The target is a Type I restriction modification DNA specificity domain-containing protein from an uncultured Dialister sp., possibly just one domain of it.

Target sequence: MFGNLPENFKHETVELGKIADMFSGGTPSSKHPEYYGDKYPFVTTPCLGKNYISETDAVNWLSELGVEKSSTHIIPAYSVMYGSRVGVGKSSINTCEMCTNQDILSFFNIDTEKYDLLFIKKVMDQYFDYIVIQKRGSTIKGVPSDIVKALKIPMVPIDEQKMFAAFTEQSDKSK

Starting binder: MSDEEYRRMIRALARAFFEFFRKYPPSPSDDPDRLEFLVRLAYKDFAKANGMEYNPEDLEEFLEAFREERR

Computed backbone of the complex, before any changes:
Amino acid sequence: MFGNLPENFKHETVELGKIADMFSGGTPSSKHPEYYGDKYPFVTTPCLGKNYISETDAVNWLSELGVEKSSTHIIPAYSVMYGSRVGVGKSSINTCEMCTNQDILSFFNIDTEKYDLLFIKKVMDQYFDYIVIQKRGSTIKGVPSDIVKALKIPMVPIDEQKMFAAFTEQSDKSK
Amino acid sequence: MSDEEYRRMIRALARAFFEFFRKYPPSPSDDPDRLEFLVRLAYKDFAKANGMEYNPEDLEEFLEAFREERR
């Protein structure tokens, strides 16, 4: 069942790609040391997993020139980052601007008056088994971005999403 | 995880649900199916975060108690 929640949900859903903009990332050439610097934290899929990541989770840092001369993007703070190639299914919410390599899809500009980011992250985490099957059945490396964009997010009132998020924050041992 | 540790964590989860809903009680206008979905999602997340084996029978028992309090 393509893009369906692992559990039955009896109410309306919306596709992730309909509520967020998306960038993939890129890796500036290591042959150009001037592409690396101290301006933008740079993350790869081993950096993902915790609910929230910050600049202290970065594996490297890029210069402004490195961003300009590569296919990476500056992802705004409070986006949902999701591993689509290496590290499929890992996710985190960034708390600062950062750049990613090509294995990460970043979903940003989500209307937080309508959607709680931790709720979205936890819903996406429930699709792990479905996503792994899509990767294994593909002749390409990783899961196509269209598959991830089509993941269905339950249309739950924002106050109930925040209630869920508050409860999970109290009981969650992940950082 | 030992059986004793597992049952202690299940009781802690049950207490957290009861404490949370005592502070934020569901109203008659709330959709019970939507609330039940959220409880199931929270249990699955809690189990994963604590390295617990998912046990659907334990979850269904807690959900039935939740349904009875709404009646």
């Amino acid at each position: 069942m393509f893009g369906n929640l692992p559990e039955n949900f009896k109410h309306e859903t919306v596709e992730l790609g309909k509520i967020a903009d998306m960038f993939s990332g890129g890796t500036p050439s290591s042959k150009h040391p001037e592409y690396y610097g101290d301006k933008y934290p740079f993350v790869t899929t081993p950096c993902l997993g915790k609910n929230y990541i910050s600049e202290t989770d970065a594996v490297n840092w890029l210069s402004e020139l490195g961003v300009e001369k590569s296919s990476t993007h500056i992802i705004p703070a409070y986006s949902v980052m999701y591993g689509s190639r290496v590290g499929v299914g890992k996710s985190s919410i960034n708390t600062c601007e950062m750049c990613t390599n090509q294995d990460i899809l970043s979903f940003f500009n989500i209307d937080t008056e309508k959607y709680d980011l931790l709720f979205i992250k936890k819903v996406m985490d429930q699709y792990f088994d479905y996503i792994v099957i899509q990767k294994r059945g593909s002749t390409i490396k990783g899961v196509p971005s269209d598959i991830v964009k089509a993941l269905k997010i339950p249309m739950v009132p924002i106050d109930e999403q925040k209630m869920f998020a508050a409860f999970t924050e109290q009981s969650d041992k992940s950082k | 995880m030992s059986d004793e540790e597992y049952r202690r964590m299940i009781r802690a989860l049950a207490r957290a649900f009861f404490e949370f809903f005592r502070k934020y009680p569901p109203s008659p206008s709330d959709d019970p199916d939507r609330l039940e979905f959220l409880v199931r999602l929270a249990y699955k997340d809690f189990a994963k975060a604590n390295g617990m084996e998912y046990n659907p029978e334990d979850l269904e028992e807690f959900l039935e108690a939740f349904r009875e309090e709404r009646r």

However plausible they look, all structures and binding effects here are computed predictions, not measurements.

The first mutant changes the binder by p.Phe21Val, p.Pro26Leu, p.Leu35Met and p.Lys44Leu. Phe21 in helix 1 rests on target Met163, and loop residue Pro26 has no lasting contact. In helix 2, Leu35 grazes target Glu160 and Met163, and Lys44 lies against target Gln126. The mutant comes out far ahead in the prediction and becomes the template. Val21 and Leu44 keep the old partners, Met35 settles on Met163, and Leu26 reaches target Asp159 and Glu160, while binder Ser27 gains a backbone hydrogen bond to Asp159. A better-seated loop may explain the gain, but no single change can be credited.

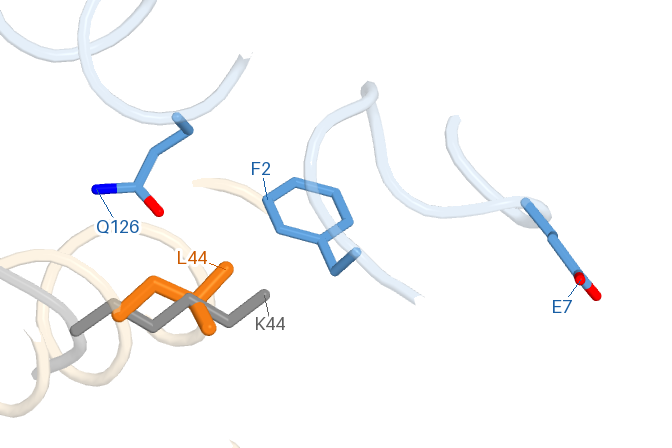
Binder change p.Lys44Leu near target Phe2, Glu7 and Gln126, with the old side chain gray, the new one orange and target residues blue. Throughout, dashed lines are the polar contacts of just the one model drawn; a bond that most other predictions lack is treated as absent in the text.

Next come p.Ala16Leu, p.Ser27Gly, p.Asp33Asn and p.Leu41Gln. On the target, Ala16 touches Phe167, Ser27 hydrogen-bonds to Asp159, Asp33 meets Lys10, and Leu41 sits on Phe119 and Phe164. Predicted binding is sharply reduced, and no reliable bound arrangement emerges. Putting a polar amide against aromatic rings and removing the serine hydroxyl are both plausible costs.

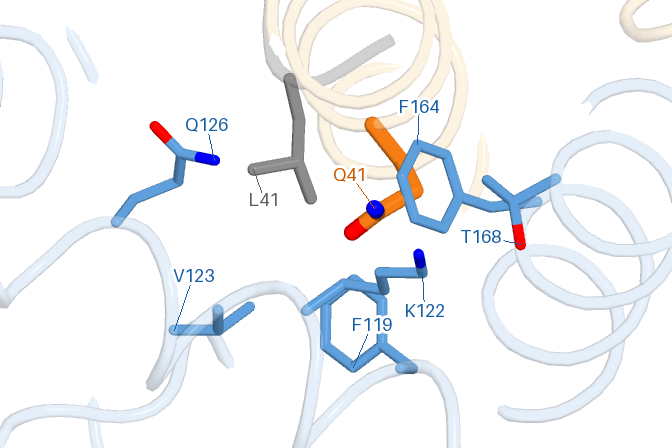
p.Leu41Gln, overlaid on the template's pose, near target Phe119, Val123 and Phe164.

Another mutant combines p.Val21Gln, p.Asp33Met, p.Leu38Tyr and p.Tyr54Trp. The old residues contact target Met163 (Val21), Lys10 (Asp33), Val156 and Phe164 (Leu38), and Met1 (Tyr54). It underperforms badly in silico, with no dependable placement on the target. Tyrosine may be too bulky for the leucine's niche, and glutamine too polar for Met163.

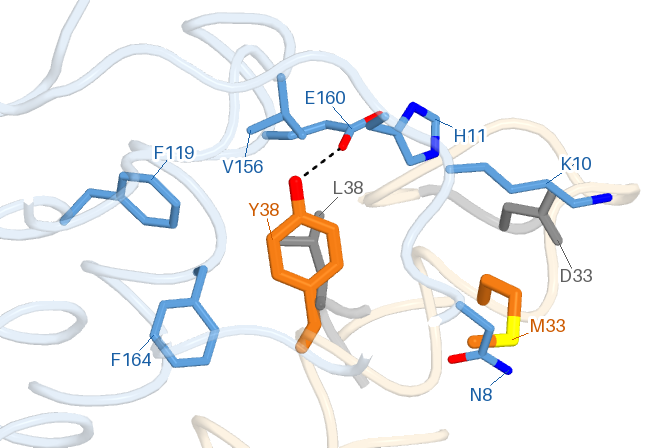
p.Leu38Tyr and p.Asp33Met with target Lys10, Val156, Glu160 and Phe164.

With p.Leu26His, p.Arg40Asn and p.Asp45Ser, the binder replaces a leucine lying on target Asp159 and Glu160, an arginine on target Pro6, and an aspartate salt-bridged to target Lys122. The modelled interface deteriorates greatly. His26 only brushes Asp159, Asn40 moves to target Leu5, and Ser45 touches Lys122 without pairing charges. Binder Ser27 also loses its hydrogen bonds, so a loosened loop and the missing salt bridge probably outweigh any relief from Asp45's proximity to target Asp172.

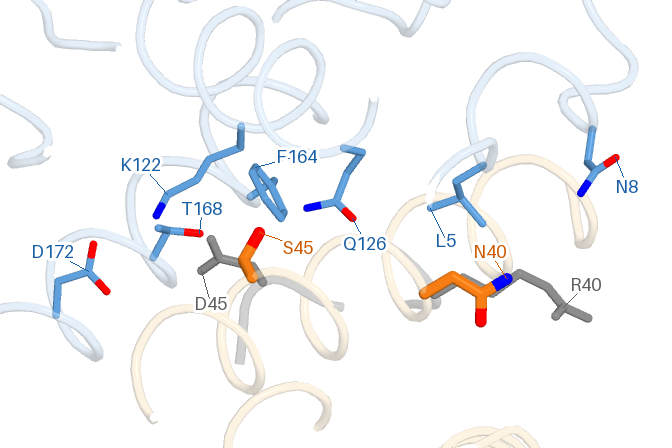
p.Asp45Ser and p.Arg40Asn with target Leu5, Lys122 and Asp172.

Now take p.Leu13Ile, p.Leu26Lys, p.Phe37Leu and p.Leu38Glu. Leu13 touches target Phe167, Leu26 and Leu38 sit as before, and Phe37 nestles among target Leu5, Pro6, Phe9, Phe119, Pro154 and Val156. This set is predicted to diminish binding severely, and the binder's position becomes uncertain. Likely liabilities are an underfilled pocket at 37 and a charge in nonpolar surroundings at 38.

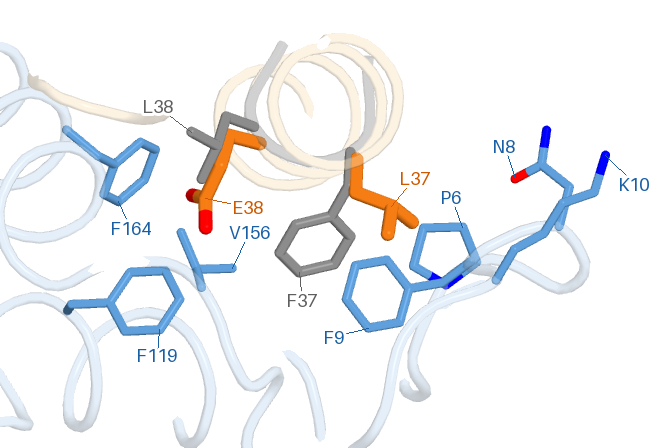
p.Phe37Leu and p.Leu38Glu, overlaid on the template's pose, near target Phe9, Phe119, Val156 and Phe164.

The single change p.Ala42Val concerns a helix 2 residue that just skims target Phe164 and Phe167. Predicted binding is improved, and Val42 joins the template. It now packs against both rings, which suggests that its extra methyl groups fill a small hydrophobic gap.

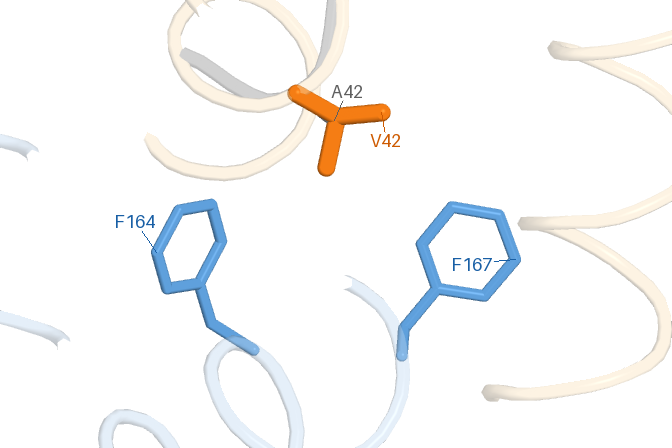
p.Ala42Val beside target Phe164 and Phe167.

On that template come p.Asp31Thr, p.Arg34His and p.Leu41His. Asp31 grazes target His11, Arg34 lies on target Pro157 and forms a salt bridge with target Glu160, and Leu41 contacts target Phe119 and Phe164. The mutant falls far behind in the prediction, lacking a credible bound pose. Histidine is shorter than arginine and mostly neutral, so it probably cannot keep the salt bridge. At 41 it again brings polarity to a greasy patch.

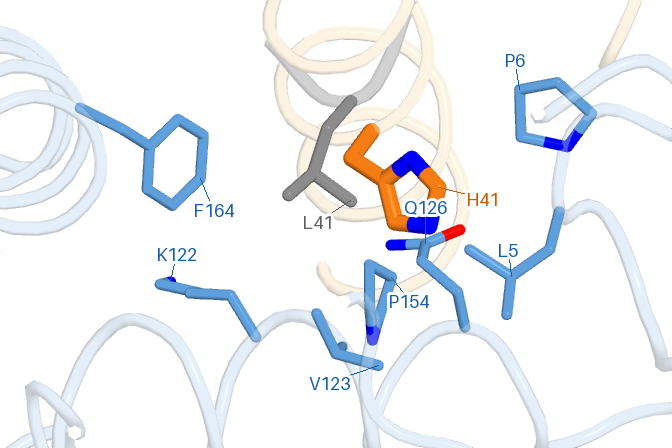
p.Leu41His, overlaid on the template's pose, near target Leu5, Val123 and Phe164.

The next set is p.Tyr24Leu, p.Leu26Gly, p.Asp31Tyr and p.Phe37Trp. Tyr24 and Leu26 both touch target Met163, with Leu26 also covering Asp159 and Glu160. Asp31 skims target His11, and Phe37 occupies its hydrophobic pocket. Predicted binding is much reduced. Leu24 keeps Met163, Tyr31 barely reaches Glu160, and Trp37 stays in the pocket, adding target His11 and Val123 but leaving Val156. Gly26 makes no stable contact, and binder Ser27 and Met35 lose their holds, which points toward the loop as the problem.

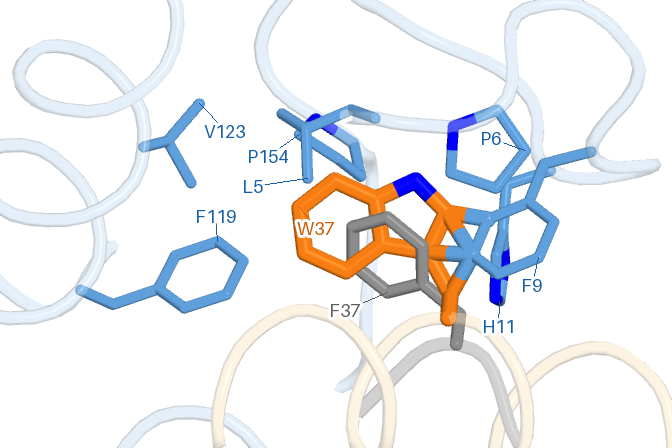
p.Phe37Trp among target Leu5, Phe9, His11, Phe119 and Val123.

Then p.Phe37Trp is paired with p.Ala49Val and p.Asn50Arg. Phe37 lies on target Leu5, Phe9, Phe119, Pro154 and Val156, while Ala49 and Asn50 in helix 2 have no consistent partner. This mutant outperforms the template in silico and replaces it. Trp37 packs on Phe9, Phe119 and Pro154 and hydrogen-bonds to the backbone of target Asn4. Val49 reaches target Asp172, and Arg50 bonds to the backbone of target Ser171. Tryptophan appears acceptable when the loop is intact, although the gain could come from the extended contacts at 49 and 50.

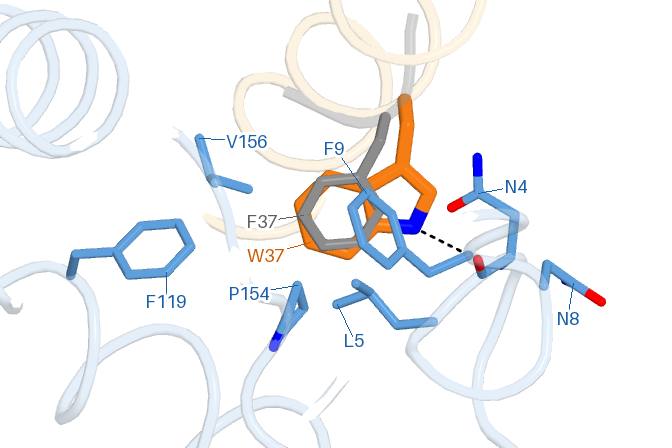
p.Phe37Trp with target Asn4, Phe9, Phe119 and Pro154.

Consider p.Phe20Glu, p.Leu26Gly and p.Met35Leu. Phe20 spans target Met163, Ala166 and Phe167, Leu26 covers target Asp159 and Glu160, and Met35 touches Met163. The modelled interface deteriorates. Glu20 retains only Phe167, Gly26 and Leu35 lose steady contact, and binder Ser27's hydrogen bonds vanish again. Reduced cover over Met163 and a more flexible loop are reasonable explanations.

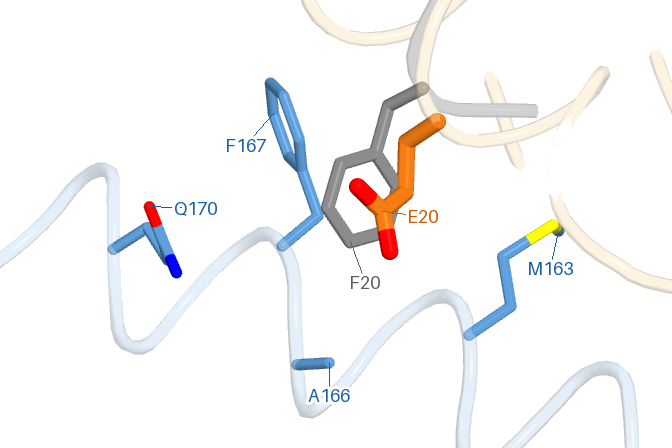
p.Phe20Glu near target Met163, Ala166 and Phe167.

In the mutant carrying p.Phe18Ala, p.Tyr54Pro and p.Asn55Thr, only Tyr54 starts with regular contacts, to target Phe2 and Gly3. The combination is predicted to boost binding and becomes the template. Pro54 keeps Phe2, Thr55 brushes it, and Ala18 stays off the interface. Elsewhere, binder Trp37 now bonds to the backbone of target Leu5, and binder Leu41 touches target Gln126. These shifts do not clearly explain the gain, though proline may stiffen its loop.

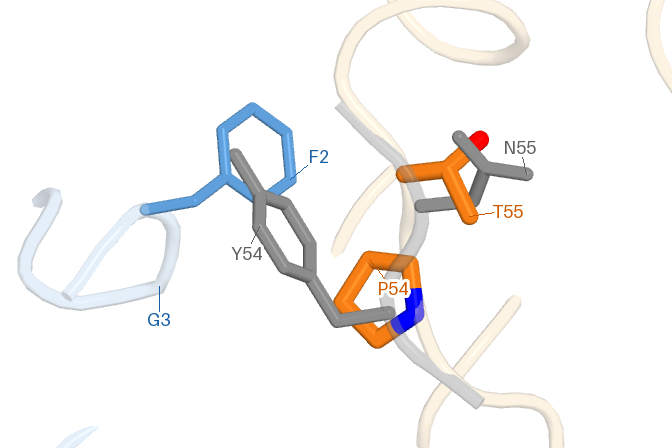
p.Tyr54Pro and p.Asn55Thr beside target Phe2 and Gly3.

On its own, p.Arg40Tyr replaces a helix 2 residue resting on target Leu5. It comes out behind in the prediction. Tyr40 contacts target Phe2 and hydrogen-bonds to target Asn8, and binder Trp37 and Leu41 gain packing. However, binder Asp31 loses its bond to target His11, and binder Arg34 leaves target Phe9 and Val156. The ring seems to buy new contacts by unsettling existing ones.

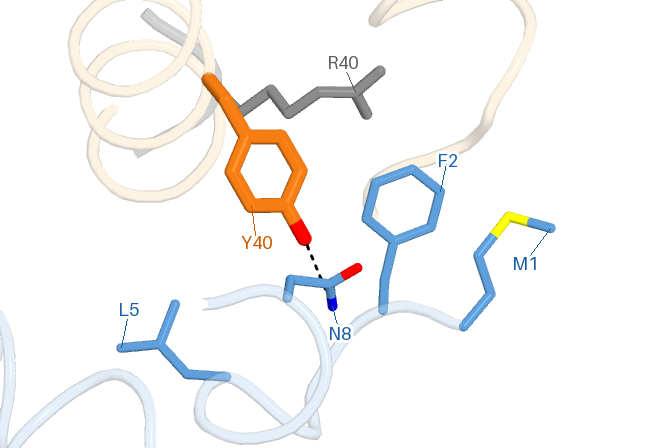
p.Arg40Tyr with target Phe2, Leu5 and Asn8.

The changes p.Ser27Gln, p.Leu38His and p.Tyr43Arg involve the serine bonded to target Asp159, the leucine on target Val156 and Glu160, and a tyrosine on target Phe2. Predicted binding is drastically reduced, with no trustworthy complex. Glutamine may be too long to reproduce serine's bonds, and histidine, like tyrosine and glutamate, may be too polar or wrongly shaped for position 38.

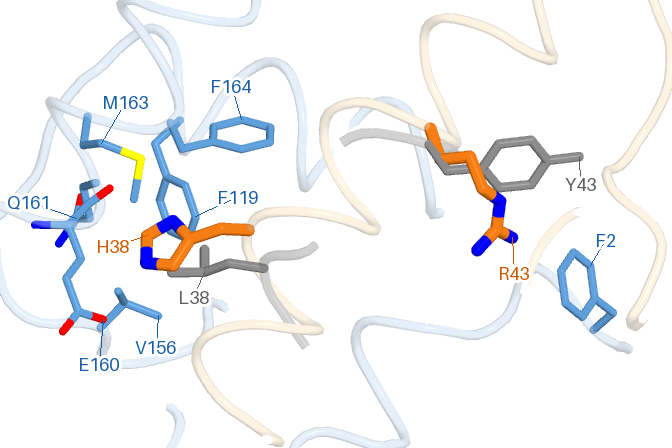
p.Leu38His and p.Tyr43Arg, overlaid on the template's pose, near target Phe2, Val156 and Glu160.

Further along helix 2 are p.Tyr43Glu, p.Leu44Val and p.Lys48Ile. Tyr43 and Leu44 share target Phe2, Leu44 also meets target Leu5, and Lys48 lies along target Asp125 and Gln126. The mutant underperforms by a wide margin in silico, and its docking is unresolved. It plausibly strips cover from Phe2, and both valine and isoleucine are β-branched, which suits helices less well.

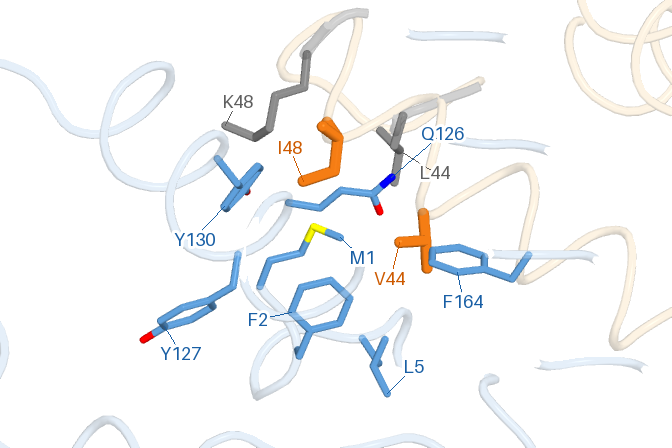
p.Lys48Ile and p.Leu44Val with target Phe2, Leu5 and Gln126.

With p.Leu13Ile, p.Phe17Ser and p.Tyr24Pro, the old side chains touch target Phe167 (Leu13), Met163 (Tyr24) or both (Phe17). The modelled interface deteriorates markedly. Ile13 and Pro24 make no lasting contact, Ser17 merely grazes Phe167, and binder Ser27 loses its backbone bond to target Asp159. Helix 1 and the following loop apparently need their larger side chains to cover this patch.

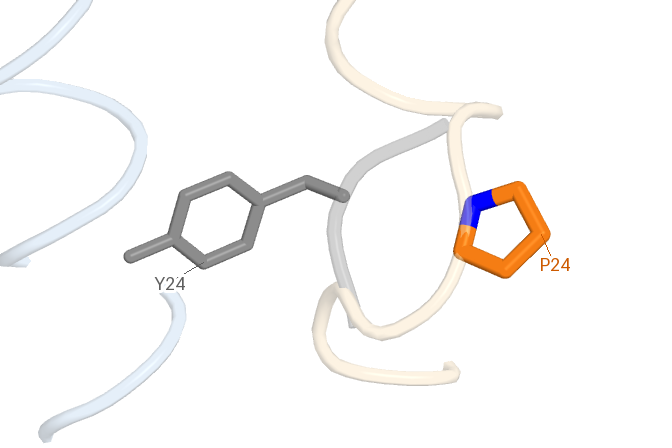
p.Tyr24Pro, with the old binder overlaid on the new pose and no target residue near enough to draw.

The best design is the template that acquired p.Phe18Ala, p.Tyr54Pro and p.Asn55Thr. It also carries p.Phe21Val, p.Pro26Leu, p.Leu35Met, p.Phe37Trp, p.Ala42Val, p.Lys44Leu, p.Ala49Val and p.Asn50Arg. It comes out far ahead of the starting binder in the prediction, with a confidently modelled interface.

Final binder: MSDEEYRRMIRALARAFAEFVRKYPLSPSDDPDRMEWLVRLVYLDFAKVRGMEPTPEDLEEFLEAFREERR

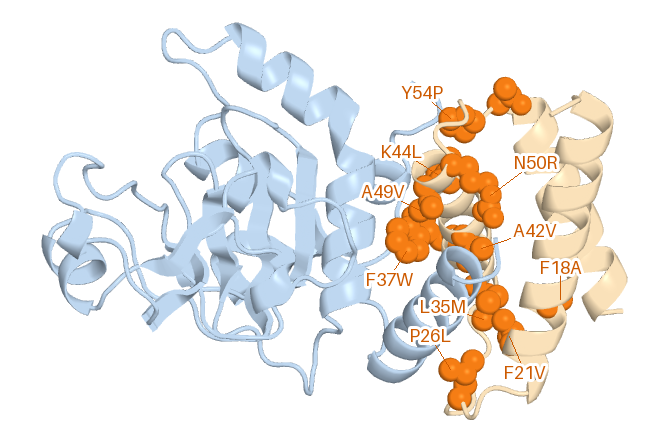
The final complex, with the target pale blue, the binder pale orange and side chains that differ from the start as orange spheres.

For this target, the predictions favor broad hydrophobic cover. Binder Leu13, Phe17, Phe20, Val21 and Tyr24 cover target Met163 and Phe167. Helix 2 does best with a large aromatic at 37 against target Phe9, Phe119 and Pro154, leucines at 38 and 41, and valine at 42 against target Phe164 and Phe167. Binder Tyr43, Leu44 and Pro54 shield target Phe2.

Around that core, the predictions favor binder Leu26 and Ser27 at target Asp159, Arg40 at target Leu5, and salt bridges from Arg34 to target Glu160 and from Asp45 to target Lys122. They disfavor polar residues at 38 or 41, glycine at 26, tyrosine at 40, and trading away the aromatics at 17 and 20. Only Val42 and Tyr40 are tested alone, so the other preferences are inferred from combined changes.